# Designing an antibody against a DUF1844 domain-containing protein

The target is a DUF1844 domain-containing protein from unclassified Planctomycetota.

Target sequence: MPQANFALFLSGLATEALIYLGEVENPLTKKKEKNLQRAKYSIDLLNIIEEKTKGNLSDQEKALLEQLLYDLRMRFVKASEK

Starting antibody Fv, numbered sequentially along each chain: VH: QVQLVQSGAEVKKPGSSVKVSCKASGGTSKDSLFSWVRQAPGQGLEWMGWILSNLGFTNYAQKFQGRVIITADESSNTAYMELNSLKSEDTAVYYCAKKDGNPLAALVGNADYEDEIWGQGTMVTVSS VL: DIVLTQTPLSLPVSLGDQASISCRSSQSLVYGFGISSFHWYLQKPGQSPKLLIYKTSNRASGVPDRFSGSGSGTDFTLKISRVEAEDLGVYFCSQKLLFFWITFGAGTKLELK

This is the structural model for those sequences.
Amino acid sequence: MPQANFALFLSGLATEALIYLGEVENPLTKKKEKNLQRAKYSIDLLNIIEEKTKGNLSDQEKALLEQLLYDLRMRFVKASEK
Amino acid sequence: QVQLVQSGAEVKKPGSSVKVSCKASGGTSKDSLFSWVRQAPGQGLEWMGWILSNLGFTNYAQKFQGRVIITADESSNTAYMELNSLKSEDTAVYYCAKKDGNPLAALVGNADYEDEIWGQGTMVTVSS
Amino acid sequence: DIVLTQTPLSLPVSLGDQASISCRSSQSLVYGFGISSFHWYLQKPGQSPKLLIYKTSNRASGVPDRFSGSGSGTDFTLKISRVEAEDLGVYFCSQKLLFFWITFGAGTKLELK
């Protein structure tokens, strides 16, 4: 087991979002799928984590979380087109 | 077109430190993952850690935690690896490797769009 | 710690032979924290390692189709359908968990008989 850390914790939620954005294969079904409701839910959890961790992140942790949210939001908008 | 050029070979005494540089040239990406991997003579590859150069975010292998410091200078597109408290078993070739990557792609391992490029290696010899 | 066990450690071949290299992970490559990935590297004599196969079965840029990777769970295989002189060197398997934790196998030396 890798040592637990904040970036590893965030990666689980980011991976779930990418799976439901259709960009990463679901490891159980071996298929890419798109489910924007579940993708949004995972992104919303990251939003909650950002709010609840205000003032408690290192500069590097804060920058990583902000970049993850920015990237996921951009991918969500693209996946929502047509 | 991207090339990684590492600093030259070094001979060090036990207890000292070494800092190896790795400069990326011929590319334009500032969002880079630099990894450091070493190879002792006649041995396999051992991952030491990586840095997301634009964020300064680092992660180290547990074996090297507390002894290794990986940094980057985004303006010169150069990564550095410093290993402290050197021992004879630290004698190895030290490689940097670079993967252009959005932090999200680096985090989830889903960056398919670019090849991984390796530097030429830097021999560090630690002898008493 | 995750340990990757490669077999064989040395693989003598004649040019034109098929070759098969196995790698076994001590732990599953699929974690509840995200997706781990499995890769193969080739290090030719006097050279730096070079990515050969990524994410189990995808060939890196410029890698000939005589190389194929397969596997699932803890067992992974690299196959070379017809060994050529340029294929000689040491092959390393690697497991990456979200780029944070990278482990290499001990290597398999592909060499002429």

Every structure here, and every gain, loss or tie, is computed rather than measured.

## Loops against the target helices

Mutant 1. Heavy-chain L55 grazes target Q60, A63 and L64, heavy-chain L107 rests on target S11 and L68, and light-chain F33 brushes target S11 and G12. True or false: heavy-chain L55E/L107G with light-chain F33S is predicted to favor binding over the starting design.

Result: False; predicted binding is weaker, and the starting design stays. No reliable pose emerges. Losing hydrophobic side chains may be the cause, but no single edit can be blamed.

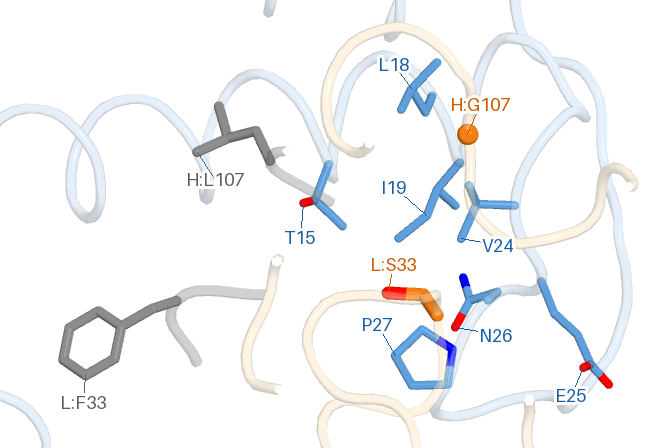
Light-chain F33S and heavy-chain L107G, laid onto the earlier pose near target T15, L18 and I19, with old side chains gray, new ones orange and target residues blue. Dashes in these pictures mark polar contacts in a single prediction; only those that persist from model to model count as bonds in the text.

Mutant 2. Light-chain F33 brushes target S11 and G12, while light-chain L97 lies against target P2 and L8. Which way does light-chain F33L/L97V shift predicted affinity?

Result: Neither way, and the edits are dropped. Light-chain L33 settles on target G12, while V97 has no lasting contact. The edits may offset each other, or both may matter little.

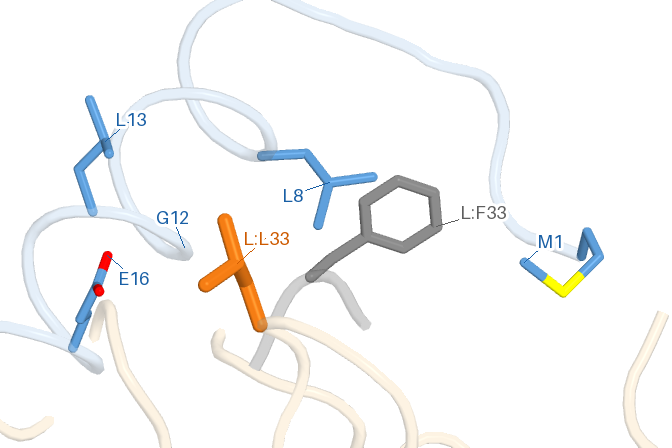
Light-chain F33L beside target M1, L8, G12 and E16.

Mutant 3. Does modelled binding get better or worse with light-chain F33L alone, replacing the ring near target S11 and G12?

Result: Most likely neither; the starting design stays. The leucine now meets target M1. Since the outcome is alike with or without light-chain L97V, the contacts of L97 appear dispensable.

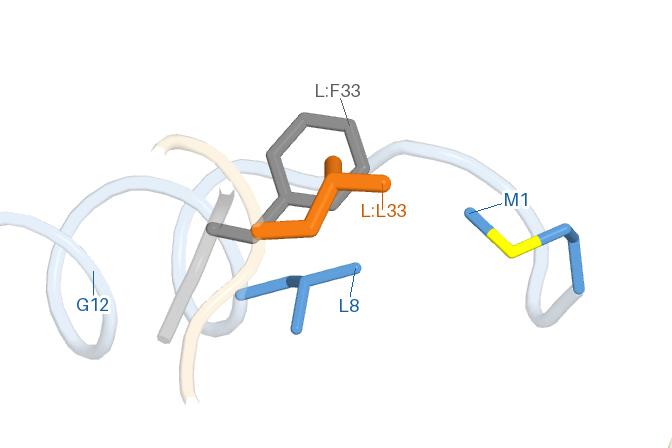
Light-chain F33L beside target M1, L8 and G12.

Mutant 4. Heavy-chain L104, in CDR-H3, nestles among target L18, L68, D71, L72 and R75. Is heavy-chain L104F harmful or helpful to the modelled complex?

Result: Harmful, and it is discarded. The antibody cannot be placed with confidence. This site between helices probably fits a branched leucine better than a larger, rigid ring.

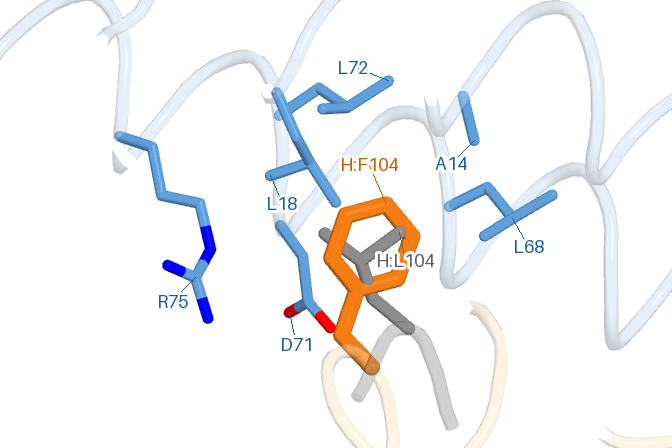
Heavy-chain L104F among target L18, L68, D71, L72 and R75.

Mutant 5. Heavy-chain N102 hydrogen-bonds to target D71, heavy-chain P103 rests on target Q67, and light-chain F33 skims target S11 and G12. What consequence does heavy-chain N102S/P103L with light-chain F33G have for predicted binding?

Result: Essentially none, so nothing is kept. Heavy-chain S102 hydrogen-bonds to target R75, and heavy-chain L103 covers target L64 and Q67. Light-chain G33 grazes target T15, light-chain I35 gains target P27, and light-chain Q27 loses its bond to the target M1 backbone. These gains and losses may cancel.

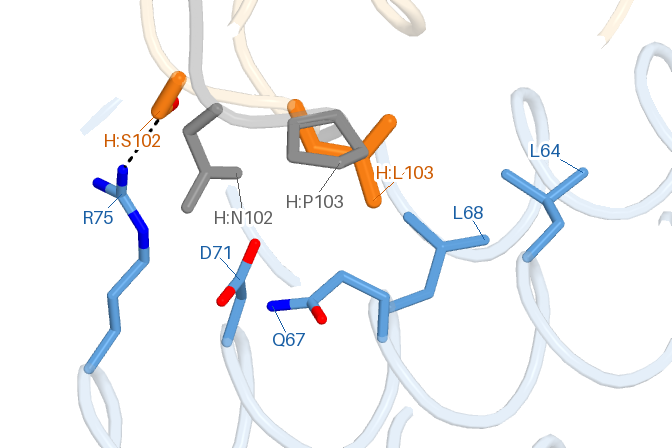
Heavy-chain N102S/P103L near target L64, Q67, D71 and R75.

## CDR-H2 and the neighboring loops

Mutant 6. In the heavy chain, L55 grazes target Q60, A63 and L64; F57 covers target A7, Q60 and L64; P103 meets target Q67; and A105 has no steady partner. True or false: heavy-chain L55V/F57V/P103V/A105L is predicted to favor binding.

Result: True, and this becomes the best design so far. In the heavy chain, V55 sits against target A63 and L64, V57 keeps target Q60 and L64, V103 keeps target Q67, and L105 skims target L18 and R75. Heavy-chain N54 gains a hydrogen bond to target Q67, though bonds to target Q60 and M1 disappear. Compact valines may seat CDR-H2 better against the helix, but the credit belongs to the set.

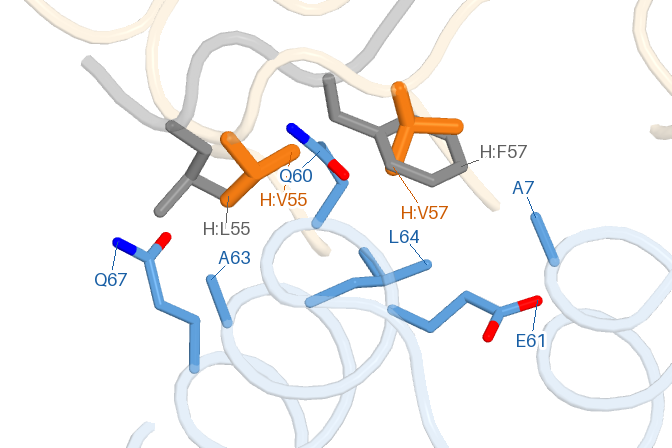
Heavy-chain L55V/F57V near target A7, Q60, A63 and L64.

Mutant 7. Heavy-chain G56 grazes target Q60. In the light chain, Y31 touches target M1, F33 now spreads over target T15, E16, I19, Y20 and P27, and F99 skims target S11. Which way does heavy-chain G56D with light-chain Y31E/F33I/F99M shift predicted affinity?

Result: Downward, and the edits are dropped. Heavy-chain D56 still only grazes target Q60, light-chain E31 and M99 have no steady partners, and light-chain I33 moves to target L8. Lost aromatic packing is a plausible cause.

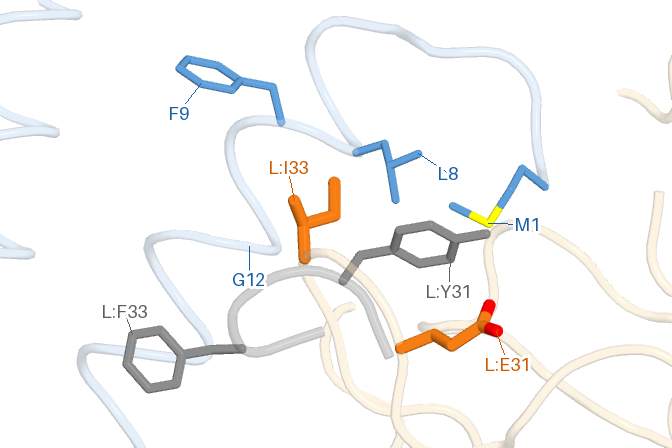
Light-chain Y31E/F33I near target M1, L8 and G12, with the old binder laid onto the new pose.

Mutant 8. In the heavy chain, G56 borders target Q60, L107 rests on target S11 and L68, and V108 lies against target A14, T15 and L18. Does modelled binding get better or worse with heavy-chain G56S/L107N/V108D?

Result: Far worse, most likely, so the mutant is rejected. There is no dependable pose. Burying an amide and a charge against a largely nonpolar surface would strip them of water with little in return, which may explain the drop.

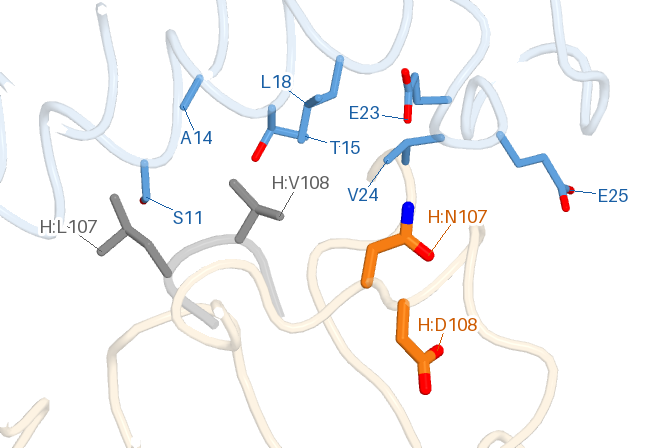
Heavy-chain L107N/V108D laid onto the earlier pose near target S11, A14, T15 and L18.

Mutant 9. Heavy-chain G56 grazes target Q60, light-chain L97 touches target P2, and light-chain F99 skims target S11. Is heavy-chain G56Q with light-chain L97I/F99L harmful or helpful to the modelled complex?

Result: Harmful, and it is set aside. Heavy-chain Q56 stays marginal at target Q60, neither new light-chain residue holds a contact, and light-chain F33 leaves target I19. Thinner light-chain packing may be responsible, as may the loss of glycine's flexibility.

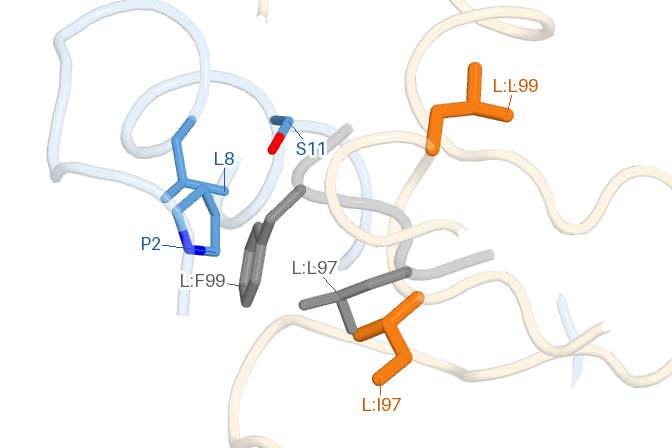
Light-chain L97I/F99L near target P2, L8 and S11.

## CDR-H3 and its surroundings

Mutant 10. Heavy-chain L33 has no steady partner, heavy-chain N54 hydrogen-bonds to target Q67, and heavy-chain N110 touches V24 in a target loop. What consequence does heavy-chain L33T/N54K/N110Y have for predicted binding?

Result: It is predicted to become much stronger, making this the best design so far. In the heavy chain, T33 remains without a partner, K54 bonds to target Q67, and Y110 rests on target V24. Light-chain D1 gains a bond to the target M1 backbone and light-chain I35 reaches target V24, while light-chain F33 leaves target E16 and I19. Tyrosine may cover the loop more fully, but the contacts do not explain so large a gain.

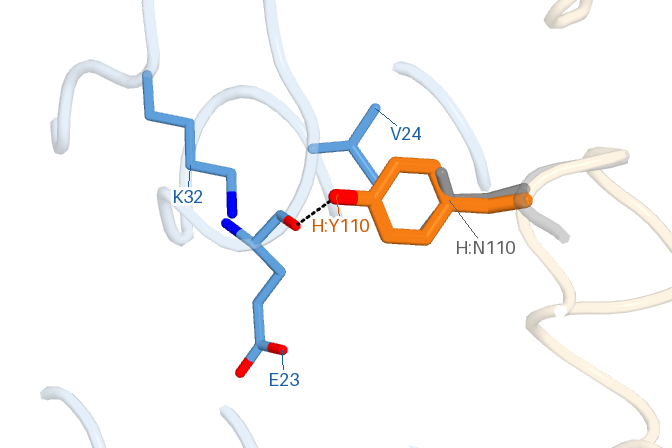
Heavy-chain N110Y beside target E23, V24 and K32.

Mutant 11. In the heavy chain, N59 brushes target P2 and N5, L104 fills the site around target L18, L68 and L72, and Y110 meets target V24. True or false: heavy-chain N59T/L104F/Y110F is predicted to favor binding.

Result: False; predicted binding is far weaker, and the edits are dropped. No trustworthy pose is found. Heavy-chain L104F is the natural suspect, having hurt on its own, though the others may contribute.

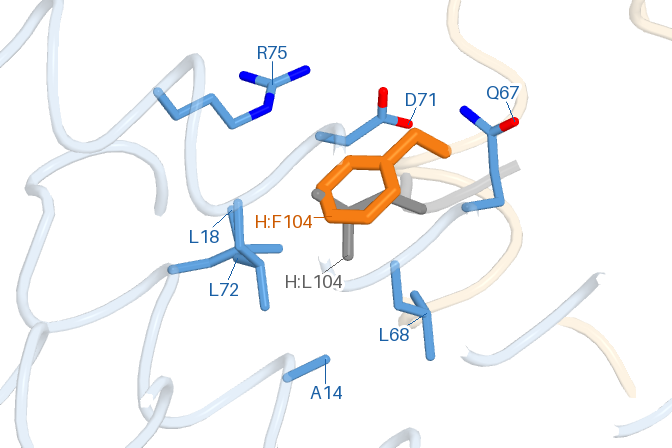
Heavy-chain L104F among target A14, L18, L68 and L72.

Mutant 12. Heavy-chain V57 lies on target Q60 and L64, and heavy-chain L104 touches target L18, L68, D71, L72 and R75. Which way does heavy-chain V57P/L104V shift predicted affinity?

Result: Sharply downward, so neither edit is kept. Heavy-chain V104 no longer reaches target L72 or R75, heavy-chain P57 retains only target L64, and heavy-chain V55 loses its packing on target A63 and L64. Valine may underfill the site while proline distorts CDR-H2.

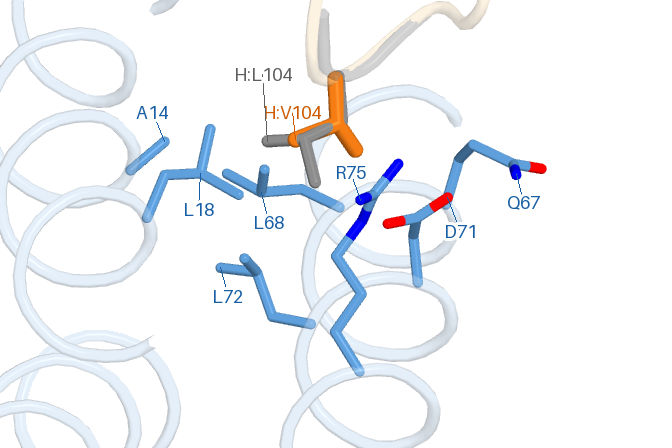
Heavy-chain L104V among target L18, L68, D71, L72 and R75.

Mutant 13. Heavy-chain N102 hydrogen-bonds to target D71, while heavy-chain A111 has no lasting contact. Does modelled binding get better or worse with heavy-chain N102S/A111G?

Result: Better, most likely, and this becomes the best design so far. Heavy-chain S102 merely brushes target D71 and R75, heavy-chain G111 has no partner, and light-chain D1 loses its bond to target M1. The contacts do not explain the gain, but the bond to target D71 seems expendable.

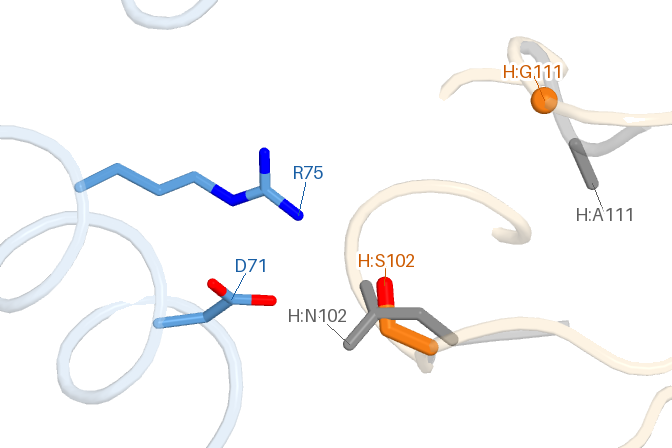
Heavy-chain N102S/A111G with target D71 and R75.

## CDR-L3 and the target's N-terminal region

Mutant 14. Heavy-chain T28 and S53 have no steady partners, while light-chain F100 lies on target A7 and L8. Is heavy-chain T28S/S53V with light-chain F100A harmful or helpful to the modelled complex?

Result: Roughly neutral, and it is not carried forward. None of the new residues holds a contact, but light-chain F99 now packs against target A7, perhaps standing in for the missing ring.

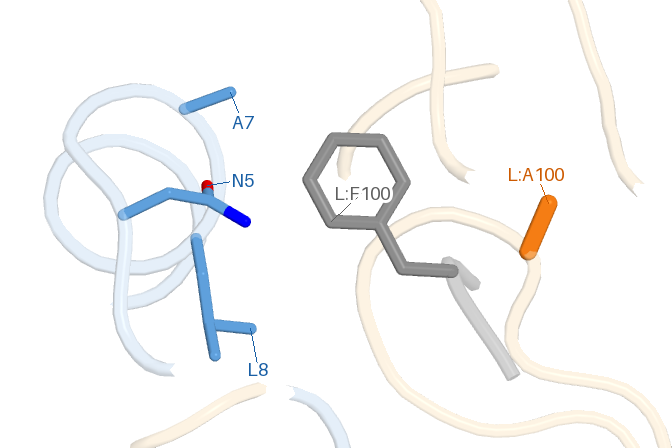
Light-chain F100A near target N5, A7 and L8.

Mutant 15. Light-chain L98 by now only skims target L8. What consequence does light-chain L98G have for predicted binding?

Result: Binding is expected to strengthen, and this becomes the best design so far. The glycine has no steady contact; light-chain Y31 gains target M1, and light-chain I35 leaves target T15. The benefit is probably indirect, with less bulk or a freer backbone letting nearby loops resettle.

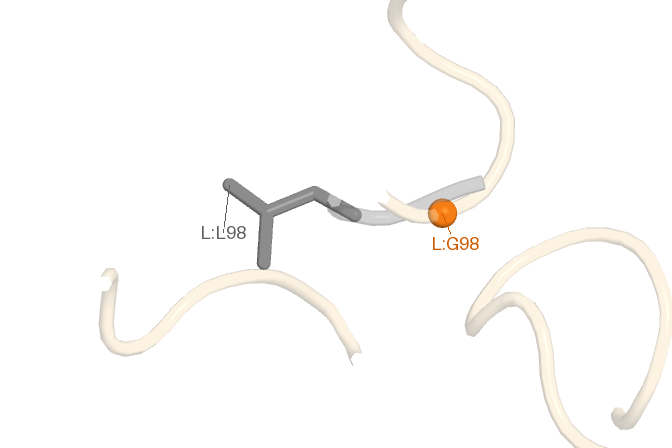
Light-chain L98G, with the old binder laid onto the new pose and no target residue close enough to draw.

## The helix faces and the adjoining target loop

Mutant 16. Heavy-chain V57 touches target Q60 and L64, and heavy-chain L107 touches target S11 and L68. Light-chain F38 has no steady partner, and light-chain W101 covers target M1 and P2. True or false: heavy-chain V57F/L107F with light-chain F38L/W101P is predicted to favor binding.

Result: False; predicted binding weakens, and the edits are dropped. Heavy-chain F107 adds target A7, L10 and L64, and backbone hydrogen bonds form to target Q60 and D71. However, heavy-chain F57 holds only target L64, light-chain P101 makes no lasting contact, and light-chain Y31 leaves target M1. Releasing the target's N-terminus may outweigh the added contacts.

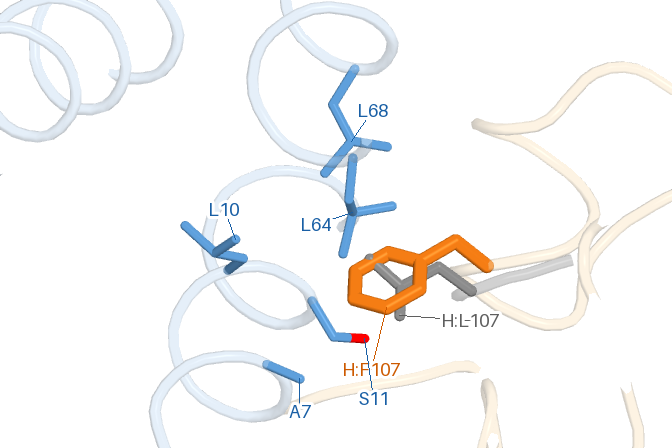
Heavy-chain L107F among target A7, L10, S11, L64 and L68.

Mutant 17. Heavy-chain L107 bridges target S11 and L68, and light-chain G34 grazes target S11 and T15. Which way does heavy-chain L107V with light-chain G34I shift predicted affinity?

Result: Downward, so neither is kept. Heavy-chain V107 holds target S11 but misses L68. Light-chain I34 presses on target S11 and T15, while light-chain F33 trades target M1, L8 and a backbone bond to S11 for target E16. Either valine's shorter reach or the rearranged CDR-L1 could account for the loss.

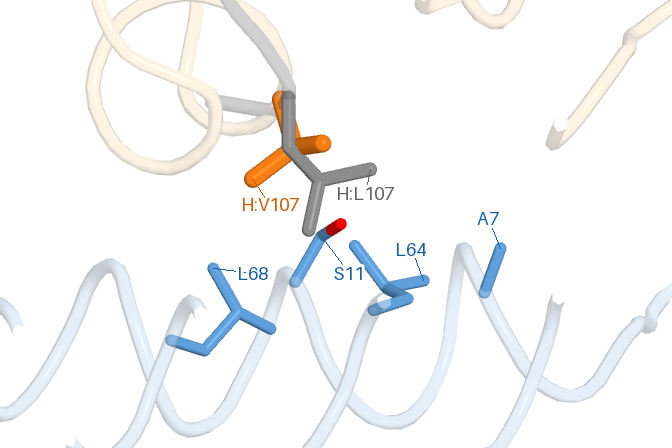
Heavy-chain L107V near target A7, S11, L64 and L68.

Mutant 18. In the heavy chain, L52 skims target L64, S102 skims target D71, and L105 skims target L18 and R75. Heavy-chain Y110 rests on target V24 and now hydrogen-bonds to target K32 and the E23 backbone. Does modelled binding get better or worse with heavy-chain L52V/S102T/L105F/Y110F?

Result: Worse, most likely, and the mutant is discarded. In the heavy chain, V52 loses contact, T102 stays marginal, and F105 lies on target L18 and R75 as L104 leaves that arginine. Heavy-chain F110 keeps target V24 but lacks the hydroxyl for hydrogen bonding, a plausible cause that is not isolated here.

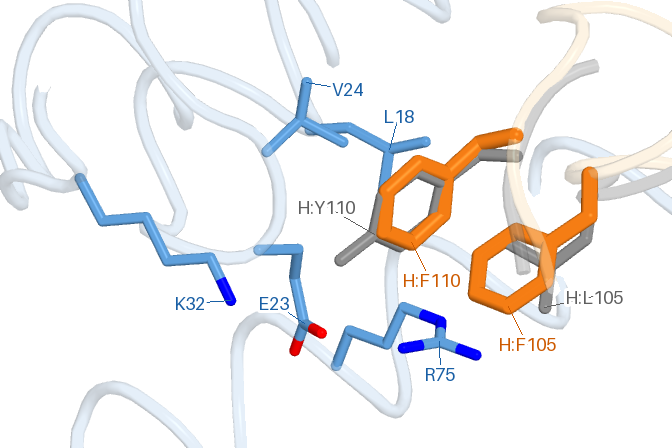
Heavy-chain L105F/Y110F near target L18, E23, V24, K32 and R75.

## The whole interface

The best design overall is mutant 15, predicted to bind far better than the start, with a confidently modelled interface. It carries heavy-chain L33T/N54K/L55V/F57V/N102S/P103V/A105L/N110Y/A111G and light-chain L98G.

Final sequence: VH: QVQLVQSGAEVKKPGSSVKVSCKASGGTSKDSTFSWVRQAPGQGLEWMGWILSKVGVTNYAQKFQGRVIITADESSNTAYMELNSLKSEDTAVYYCAKKDGSVLLALVGYGDYEDEIWGQGTMVTVSS VL: DIVLTQTPLSLPVSLGDQASISCRSSQSLVYGFGISSFHWYLQKPGQSPKLLIYKTSNRASGVPDRFSGSGSGTDFTLKISRVEAEDLGVYFCSQKLGFFWITFGAGTKLELK

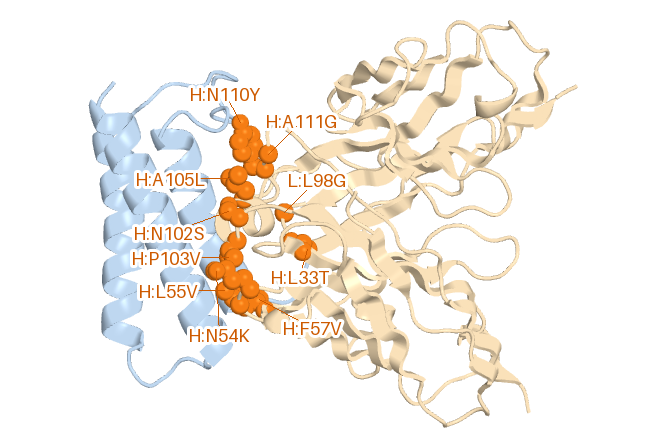
The final complex, with the target pale blue, the binder pale orange and side chains that differ from the start as orange spheres.

The predictions favor an aliphatic CDR-H3 core: heavy-chain L104 among target L18, L68 and L72, heavy-chain L107 across target S11 and L68, and heavy-chain V108 on target A14, T15 and L18. Around it, they favor compact heavy-chain V55 and V57 at target L64, heavy-chain K54 and V103 at target Q67, and heavy-chain Y110, which offers both a ring and a hydroxyl to the target loop at E23, V24 and K32. These surrounding residues arrive in groups, so their individual worth is uncertain.

Light-chain aromatics Y31, F33, F100 and W101 cover the target's N-terminal region, although F33 and F100 tolerate some replacements. Glycine is favored over leucine at light-chain position 98.

The predictions argue against phenylalanine at heavy-chain position 104. From combined edits only, they also argue against shortening that leucine, replacing heavy-chain G56 or L107, putting polar groups into the core, removing the heavy-chain Y110 hydroxyl, and losing the light-chain Y31 or W101 rings.